# Mutating a nanobody against glutaredoxin

How can a binder cover an oily patch of protein when acidic side chains lie right beside it? Nonpolar groups favor burial, whereas carboxylates give up their water reluctantly unless a hydrogen bond donor or a positive charge takes its place. This site on glutaredoxin poses that problem, with isoleucine, leucine and methionine set among glutamates.

The target sequence is: MMSEDFGEEDSFGARAMQERTHAELQEMVSSHNILAFIKGNRLMPQCGYSGTLVNILQSLSVPFETVDVLADERIRQGIKDFSNWPTIPQLYLGGEFIGGADIVIELFQSGELQEMIEVAAAS

The binder, a nanobody (VHH) of 113 residues, starts as: EVQLVESGGGVVQPGGSLRLSCVASRIIFDLKTMAWYRQTPGNQRDWLATIFSSGRSIYADSVKGRFTVSRDNAKNTVYLQMNSLRPEDTALYYCRDFVRGYWGQGTLVTVSS

In silico complex, binder last:
Amino acid sequence: MMSEDFGEEDSFGARAMQERTHAELQEMVSSHNILAFIKGNRLMPQCGYSGTLVNILQSLSVPFETVDVLADERIRQGIKDFSNWPTIPQLYLGGEFIGGADIVIELFQSGELQEMIEVAAAS
Amino acid sequence: EVQLVESGGGVVQPGGSLRLSCVASRIIFDLKTMAWYRQTPGNQRDWLATIFSSGRSIYADSVKGRFTVSRDNAKNTVYLQMNSLRPEDTALYYCRDFVRGYWGQGTLVTVSS
Repeated sequence: MMSEDFGEEDSFGARAMQERTHAELQEMVSSHNILAFIKGNRLMPQCGYSGTLVNILQSLSVPFETVDVLADERIRQGIKDFSNWPTIPQLYLGGEFIGGADIVIELFQSGELQEMIEVAAAS
Repeated sequence: EVQLVESGGGVVQPGGSLRLSCVASRIIFDLKTMAWYRQTPGNQRDWLATIFSSGRSIYADSVKGRFTVSRDNAKNTVYLQMNSLRPEDTALYYCRDFVRGYWGQGTLVTVSS
């Protein structure tokens, strides 16, 4: 008798999926010094804000990783809740949420983003 | 050592005003980009405003027009002027040093009649 698990698993699965998504996101942001959630990939960003963020990071000549939120709607919804920030792109340094495109652009123009990256690497 | 100290919180009636201060330790040689956040029990911190080292500022939609952030670099201090306060503004208010990653201990604002 192997039928008992399928019907009951749907409600537990929804809550477990939300918890797994949050845990997955925590693992991602903790595992990389520089992580950006963007629309598209680093070679072909799919919106201007994501493209600008990638261009800034590439200009700094430091290792960084990207996550394409268009490839996984679970992650796209999850990262907005995770950061309590409604828009993409999102930048994380040393596991800390920094901001979206507007904040990152200003930090880059002032030289502060470069300094923040150095601080995160030293830790 | 405490690097950022918020103050100016208190109890105020709806429609009232408060000015919060965030004083950075002298170990923080020059004030960089700073921000204000708030937190209610059971929720994560909500971003409210950022004041950049240039002096330019940006705001969350929820506070735009009611809150004003400013800085006094000579005093190593950032301010949050809060006007037209509402009960939903009741929270613990924190300042943040973006570059160094410091957070303050928070100052409590209670808006109630």

Nothing here comes from a binding experiment: every structure and outcome is computed. Each trial makes one mutation in the template, the best design so far, and is compared with it. Numbering runs sequentially along each chain and follows no antibody scheme.

## T to H at position 33

What does histidine do in place of this CDR1 threonine? The mutation is predicted to be strongly deleterious. The binder's T33 rests against target L107 and hydrogen bonds to target E112 through both backbone and side chain. With histidine, no reliable binding arrangement emerges, perhaps because the ring is too large for the space.

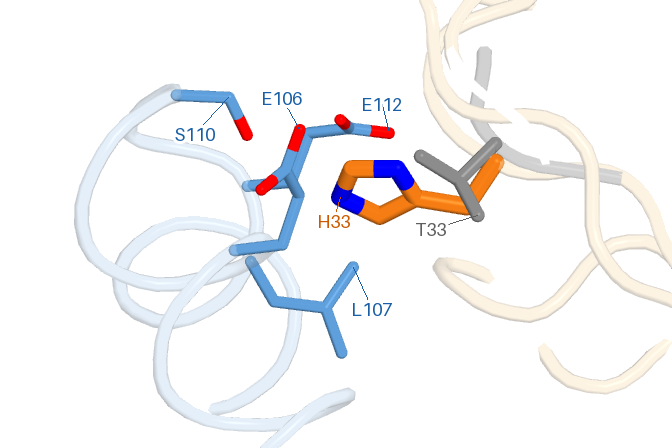
T to H at position 33, overlaid on the template's pose near target L107 and E112, with the old side chain gray, the new one orange and target residues blue. These views use one predicted model apiece and draw its polar contacts as dashes; the text follows the consensus of the predictions, so the two can differ.

## F to G at position 98

How does the design fare with glycine at this CDR3 position? A strongly deleterious effect is predicted. The binder's F98 lies against target I98 and M116, and without it the complex cannot be modelled with confidence. Glycine probably leaves that nonpolar surface uncovered and may also loosen the loop.

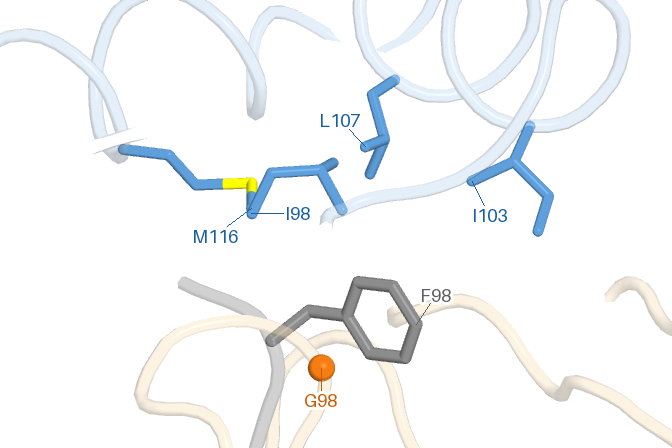
F to G at position 98, with target I98, I103, L107 and M116.

## S to N at position 53

What follows when this CDR2 serine becomes asparagine? The mutation is predicted to be neutral, and the template keeps serine. The binder's S53 hydrogen bonds to target E112, which asparagine only grazes. The bond from binder S54 to target E106 also disappears, so neither bond seems essential here.

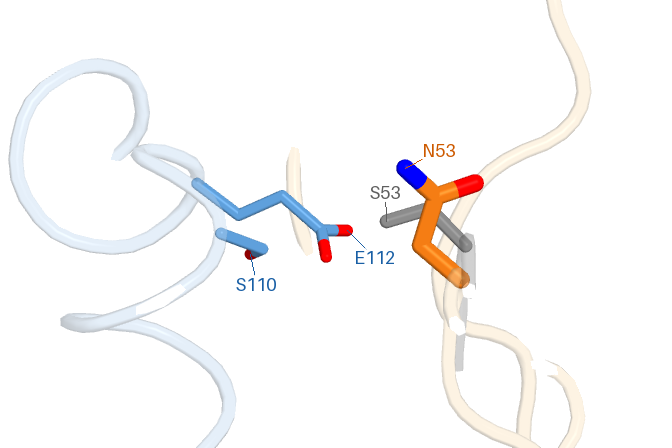
S to N at position 53, with target S110 and E112.

## R to N at position 96

Can asparagine stand in for this CDR3 arginine? The change is predicted to be highly deleterious. The binder's R96 forms a salt bridge with target E96 and a hydrogen bond to the backbone of target F97. The mutant has no dependable placement, plausibly because asparagine is uncharged and too short to reach that strand.

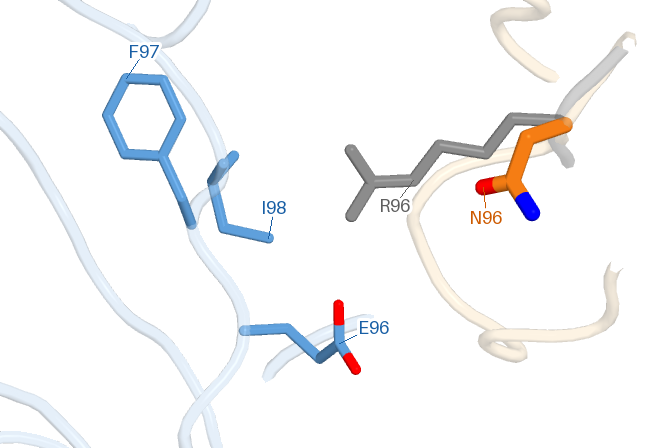
R to N at position 96, overlaid on the template's pose beside target E96, F97 and I98.

## F to K at position 52

What is the effect of lysine at this aromatic CDR2 position? It is predicted to be severely deleterious. The binder's F52 covers target I103 and E106. Lysine could in principle pair with the glutamate, yet no convincing complex results. A flexible, charged chain is probably a poor cover for the isoleucine.

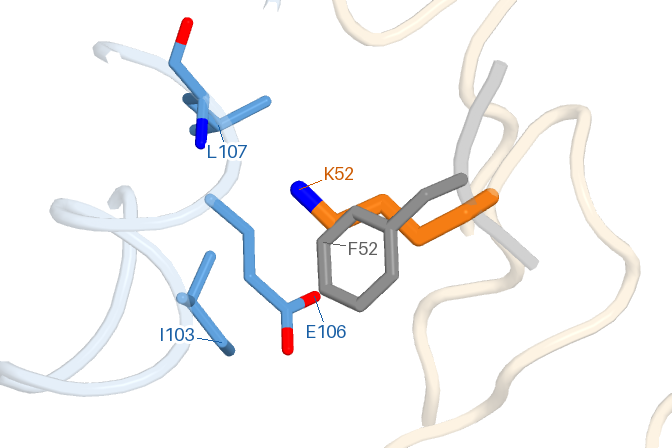
F to K at position 52, with target I103, E106 and L107.

## F to D at position 98

How does aspartate compare with phenylalanine in CDR3? This mutation is predicted to be strongly deleterious, and the binder's placement becomes uncertain. Aspartate would exchange the ring's contact with target I98 and M116 for a charge against nonpolar side chains. Together with glycine, it suggests that the position needs hydrophobic bulk.

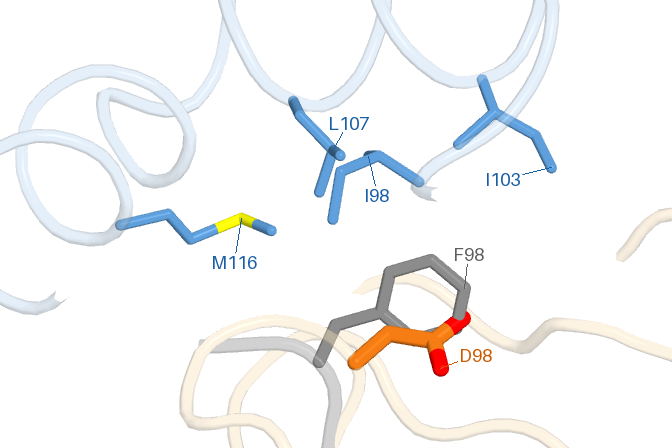
F to D at position 98, overlaid on the template's pose among target I98, I103, L107 and M116.

## R to F at position 96

What happens when an aromatic ring replaces the CDR3 arginine? The predicted effect is highly deleterious, with no trustworthy model of the complex. Phenylalanine can neither pair with target E96 nor donate a side-chain hydrogen bond to the backbone of target F97. Asparagine offers polarity and phenylalanine size, but the position appears to need a long, charged donor.

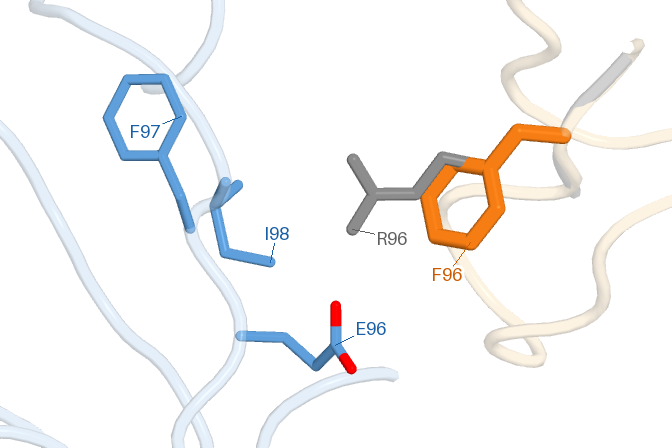
R to F at position 96, overlaid on the template's pose beside target E96, F97 and I98.

## V to Y at position 99

How does tyrosine perform in place of this CDR3 valine? It is predicted to be strongly deleterious. The binder's V99 nestles against target E112, E115 and M116, whereas the mutant finds no well-defined position on the target. A space that suits a compact, branched side chain probably cannot take a phenol ring.

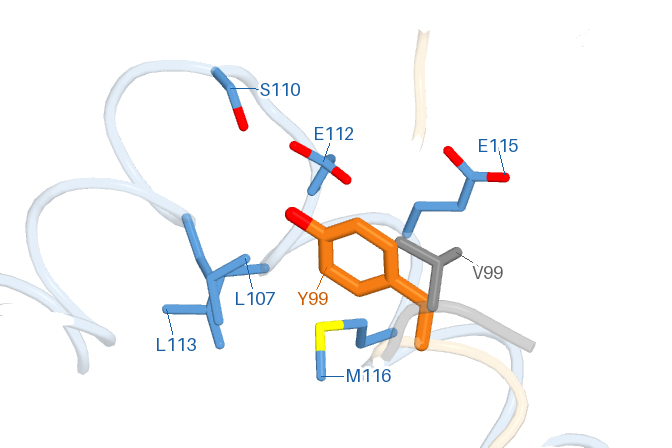
V to Y at position 99, overlaid on the template's pose near target E112, E115 and M116.

## T to R at position 33

What does arginine bring to this CDR1 position? The mutation is predicted to be severely deleterious. A positive charge might seem a natural partner for target E112, but threonine already bonds to that residue while touching target L107. The arginine complex cannot be placed reliably, which suggests that fit matters more here than charge.

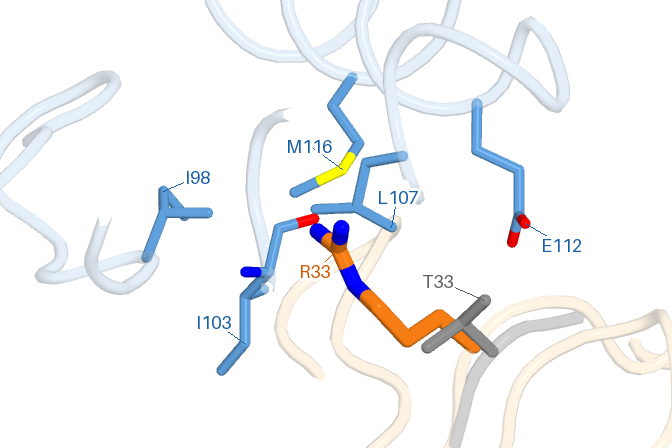
T to R at position 33, overlaid on the template's pose near target I103, L107, E112 and M116.

## T to Y at position 33

Can tyrosine take over from the same threonine? A strongly deleterious outcome is predicted, again without a credible complex. Tyrosine retains a hydroxyl but holds it much farther from the backbone, so it probably cannot reproduce threonine's close fit to target L107 and E112.

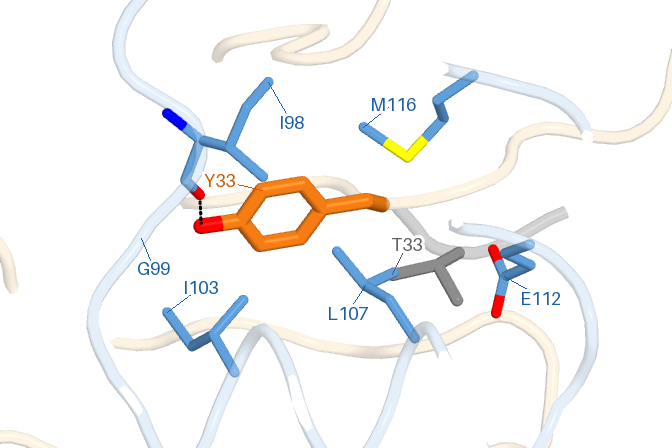
T to Y at position 33, with target I103, L107, E112 and M116.

## I to V at position 58

What comes of shortening this CDR2 isoleucine by one carbon? The mutation is predicted to be beneficial, and the V58 design becomes the template. Both side chains sit against target I103, so the contacts do not explain the gain. Valine may simply fit more easily while remaining nonpolar and branched.

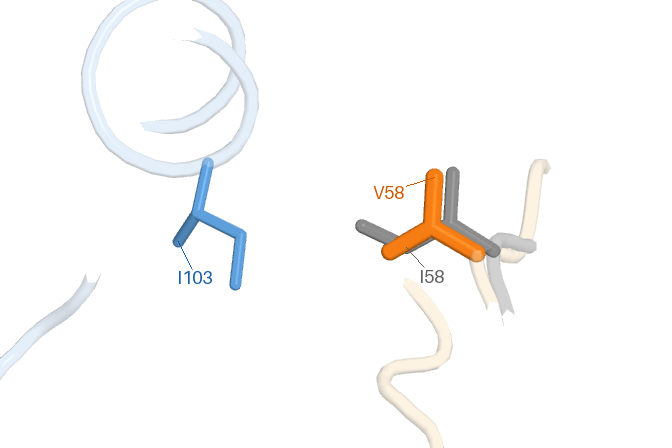
I to V at position 58, with target I103.

## V to M at position 99

How does methionine fare at this CDR3 position? It is predicted to be strongly deleterious. Methionine keeps valine's contacts with target E115 and M116 but loses the one with target E112. Binder R56 gains close contact with target E106, without rescuing the design. As with tyrosine, a longer side chain seems ill suited to the space.

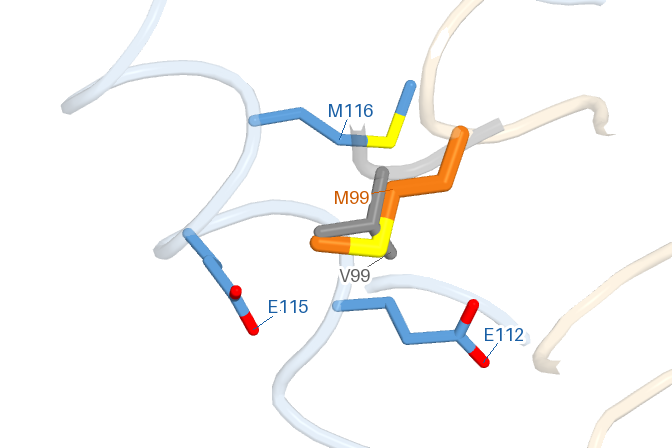
V to M at position 99, with target E112, E115 and M116.

## F to L at position 98

What does leucine do in place of the CDR3 phenylalanine? The predicted effect is beneficial, and L98 joins V58 in the template. Before the mutation, the ring touches target I98, L107 and M116. Leucine retains only L107, while binder R56 settles against target E106.

A shorter reach does not itself explain the gain. Leucine preserves the hydrophobic bulk that glycine and aspartate lack, and its smaller size may let the surrounding interface seat better.

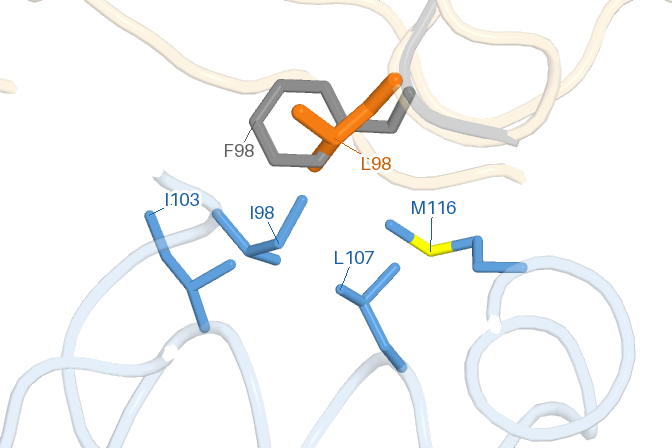
F to L at position 98, with target I98, I103, L107 and M116.

## F to T at position 52

How does threonine compare with the CDR2 phenylalanine? The mutation is predicted to be deleterious. Threonine stays against target E106 and adds a hydrogen bond to it, but leaves target I103. Binder W47 also shifts from target I103 to F97, and binder D46 and S53 lose their bonds to target N84 and E112.

New contacts from binder K32 to target E112 and binder S54 to target E106 do not compensate. The threonine and lysine trials both point to the value of a broad nonpolar cover for I103.

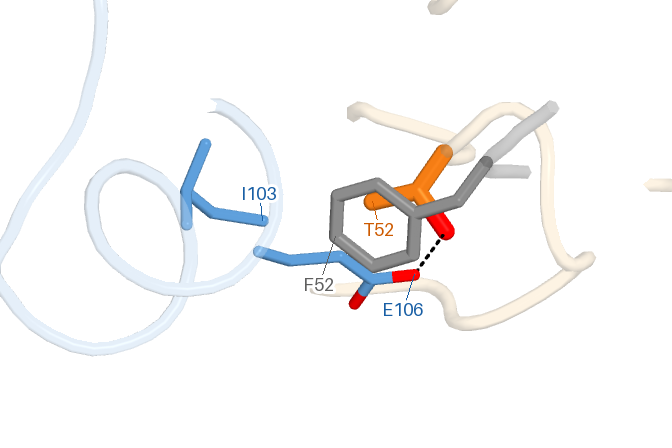
F to T at position 52, with target I103 and E106.

## R to Y at position 100

What results from tyrosine at this CDR3 position? It is predicted to be highly deleterious. The binder's R100 only brushes target V119, while tyrosine lies firmly against it, and binder S54 gains a bond to target E106. However, binder L98 loses target L107 and binder R56 fits less closely against E106. The peripheral contact may come at the expense of central ones, and removing a positive charge near an acidic surface could add to the cost.

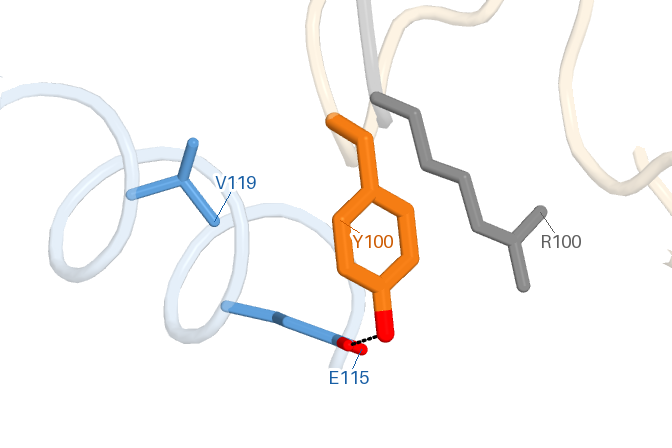
R to Y at position 100, with target E115 and V119.

## T to K at position 33

Does lysine behave differently from threonine in CDR1? The change is predicted to be severely deleterious, leaving the binding geometry unresolved. Like histidine, arginine and tyrosine, lysine is larger than threonine. The simplest reading is that the space by target L107 and E112 calls for a small residue that can hydrogen bond.

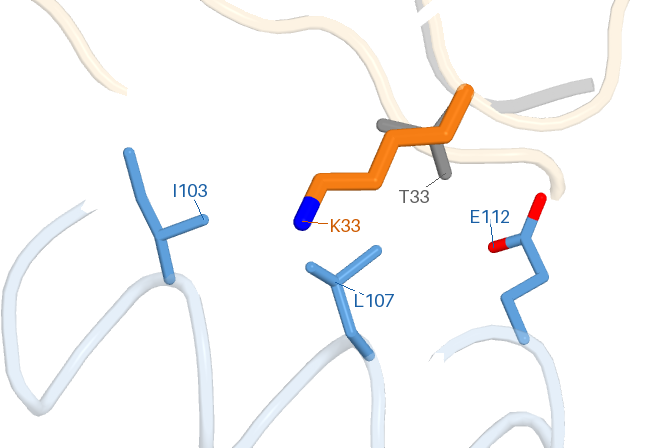
T to K at position 33, overlaid on the template's pose near target I103, L107 and E112.

## D to S at position 30

What happens when this CDR1 aspartate becomes serine? The mutation is predicted to be neutral, so the template retains aspartate. Neither residue makes lasting contact with the target. The negative charge is presumably too far from the target's glutamates for its removal to matter.

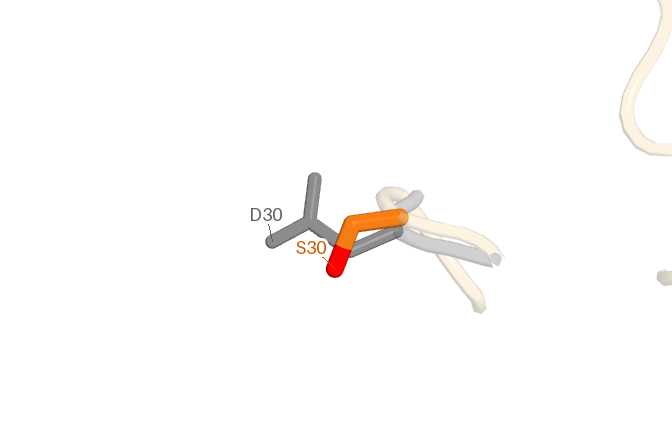
D to S at position 30, with no target residue near enough to be drawn.

## R to E at position 56

How does the design respond to a charge reversal in CDR2? A strongly deleterious effect is predicted. The binder's R56 lies along target E106 and forms a salt bridge with it, whereas glutamate puts like charges close together.

That repulsion plausibly drives a wider shift. Binder D46 loses its bond to target N84, binder R96 its bond to the target F97 backbone, and binder L98 its contact with target L107. Binder Y37 and W47 pick up target F97 and binder Q44 leans on target F82, without making up the loss.

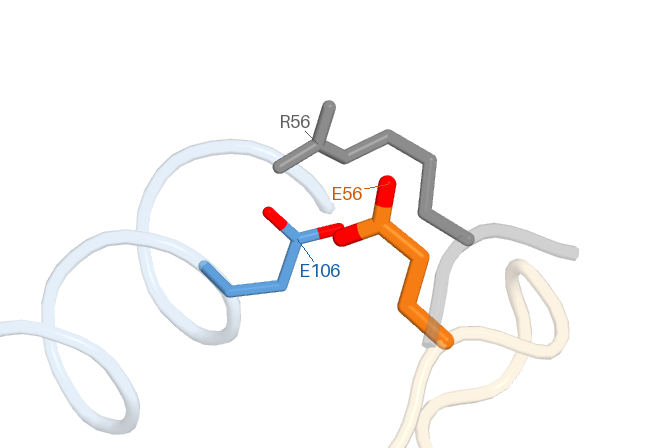
R to E at position 56, with target E106.

## K to Y at position 32

Can tyrosine substitute for this CDR1 lysine? It is predicted to be highly deleterious. The salt bridge from binder K32 to target E115 gives way to a hydrogen bond from the uncharged tyrosine. Binder L98 loses target L107, although binder S54 gains a bond to target E106. The weaker charge complementarity and the disturbed nonpolar contact may both contribute.

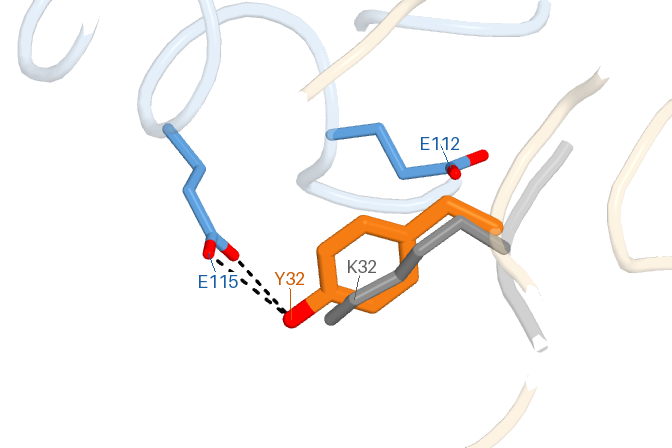
K to Y at position 32, with target E112 and E115.

## The design with I to V at position 58 and F to L at position 98

Which design comes out best? The template carrying V58 and L98 is predicted to be far better than the starting nanobody, and its interface is modelled with confidence.

Its sequence is: EVQLVESGGGVVQPGGSLRLSCVASRIIFDLKTMAWYRQTPGNQRDWLATIFSSGRSVYADSVKGRFTVSRDNAKNTVYLQMNSLRPEDTALYYCRDLVRGYWGQGTLVTVSS

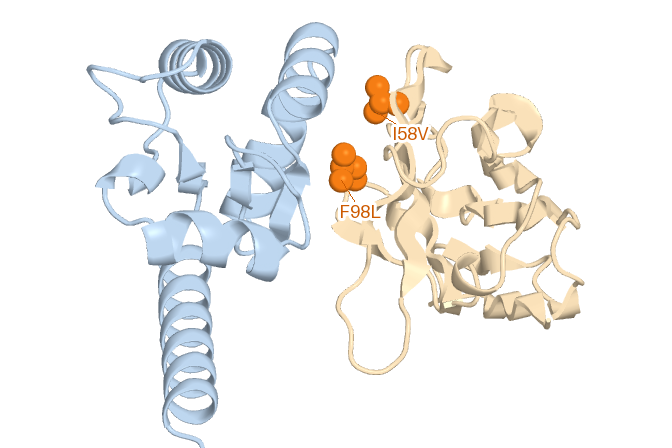
The whole final complex, with the target pale blue, the binder pale orange and the side chains that differ from the start as orange spheres.

## What this target wants from a binder

The predictions favor closely fitted hydrophobic side chains over target I103, L107 and M116. On the binder, that means phenylalanine at 52, leucine at 98 and compact valine at 99, with a small threonine at 33 touching target L107 and bonding to E112. Valine is also preferred to isoleucine at 58, although it has no listed target contact of its own in the final model.

Around this center, the predictions favor positive charges: binder K32 for target E115, R56 for target E106, and R96 for the backbone of target F97. R96 keeps that hydrogen bond in the final model, though not its original salt bridge. Arginine is also preferred to tyrosine at 100. Framework residues Q44, D46 and W47 extend the modelled interface to target F82, N84 and W85, but remain untested. Binder positions 30 and 53 tolerate the mutations tried.

The changes to avoid, by these predictions, are larger side chains at 33 or 99, glycine or aspartate at 98, polar replacements at 52, and the loss or reversal of the positive charges. An added contact is no guarantee of progress when the fit around target I103 and L107 suffers.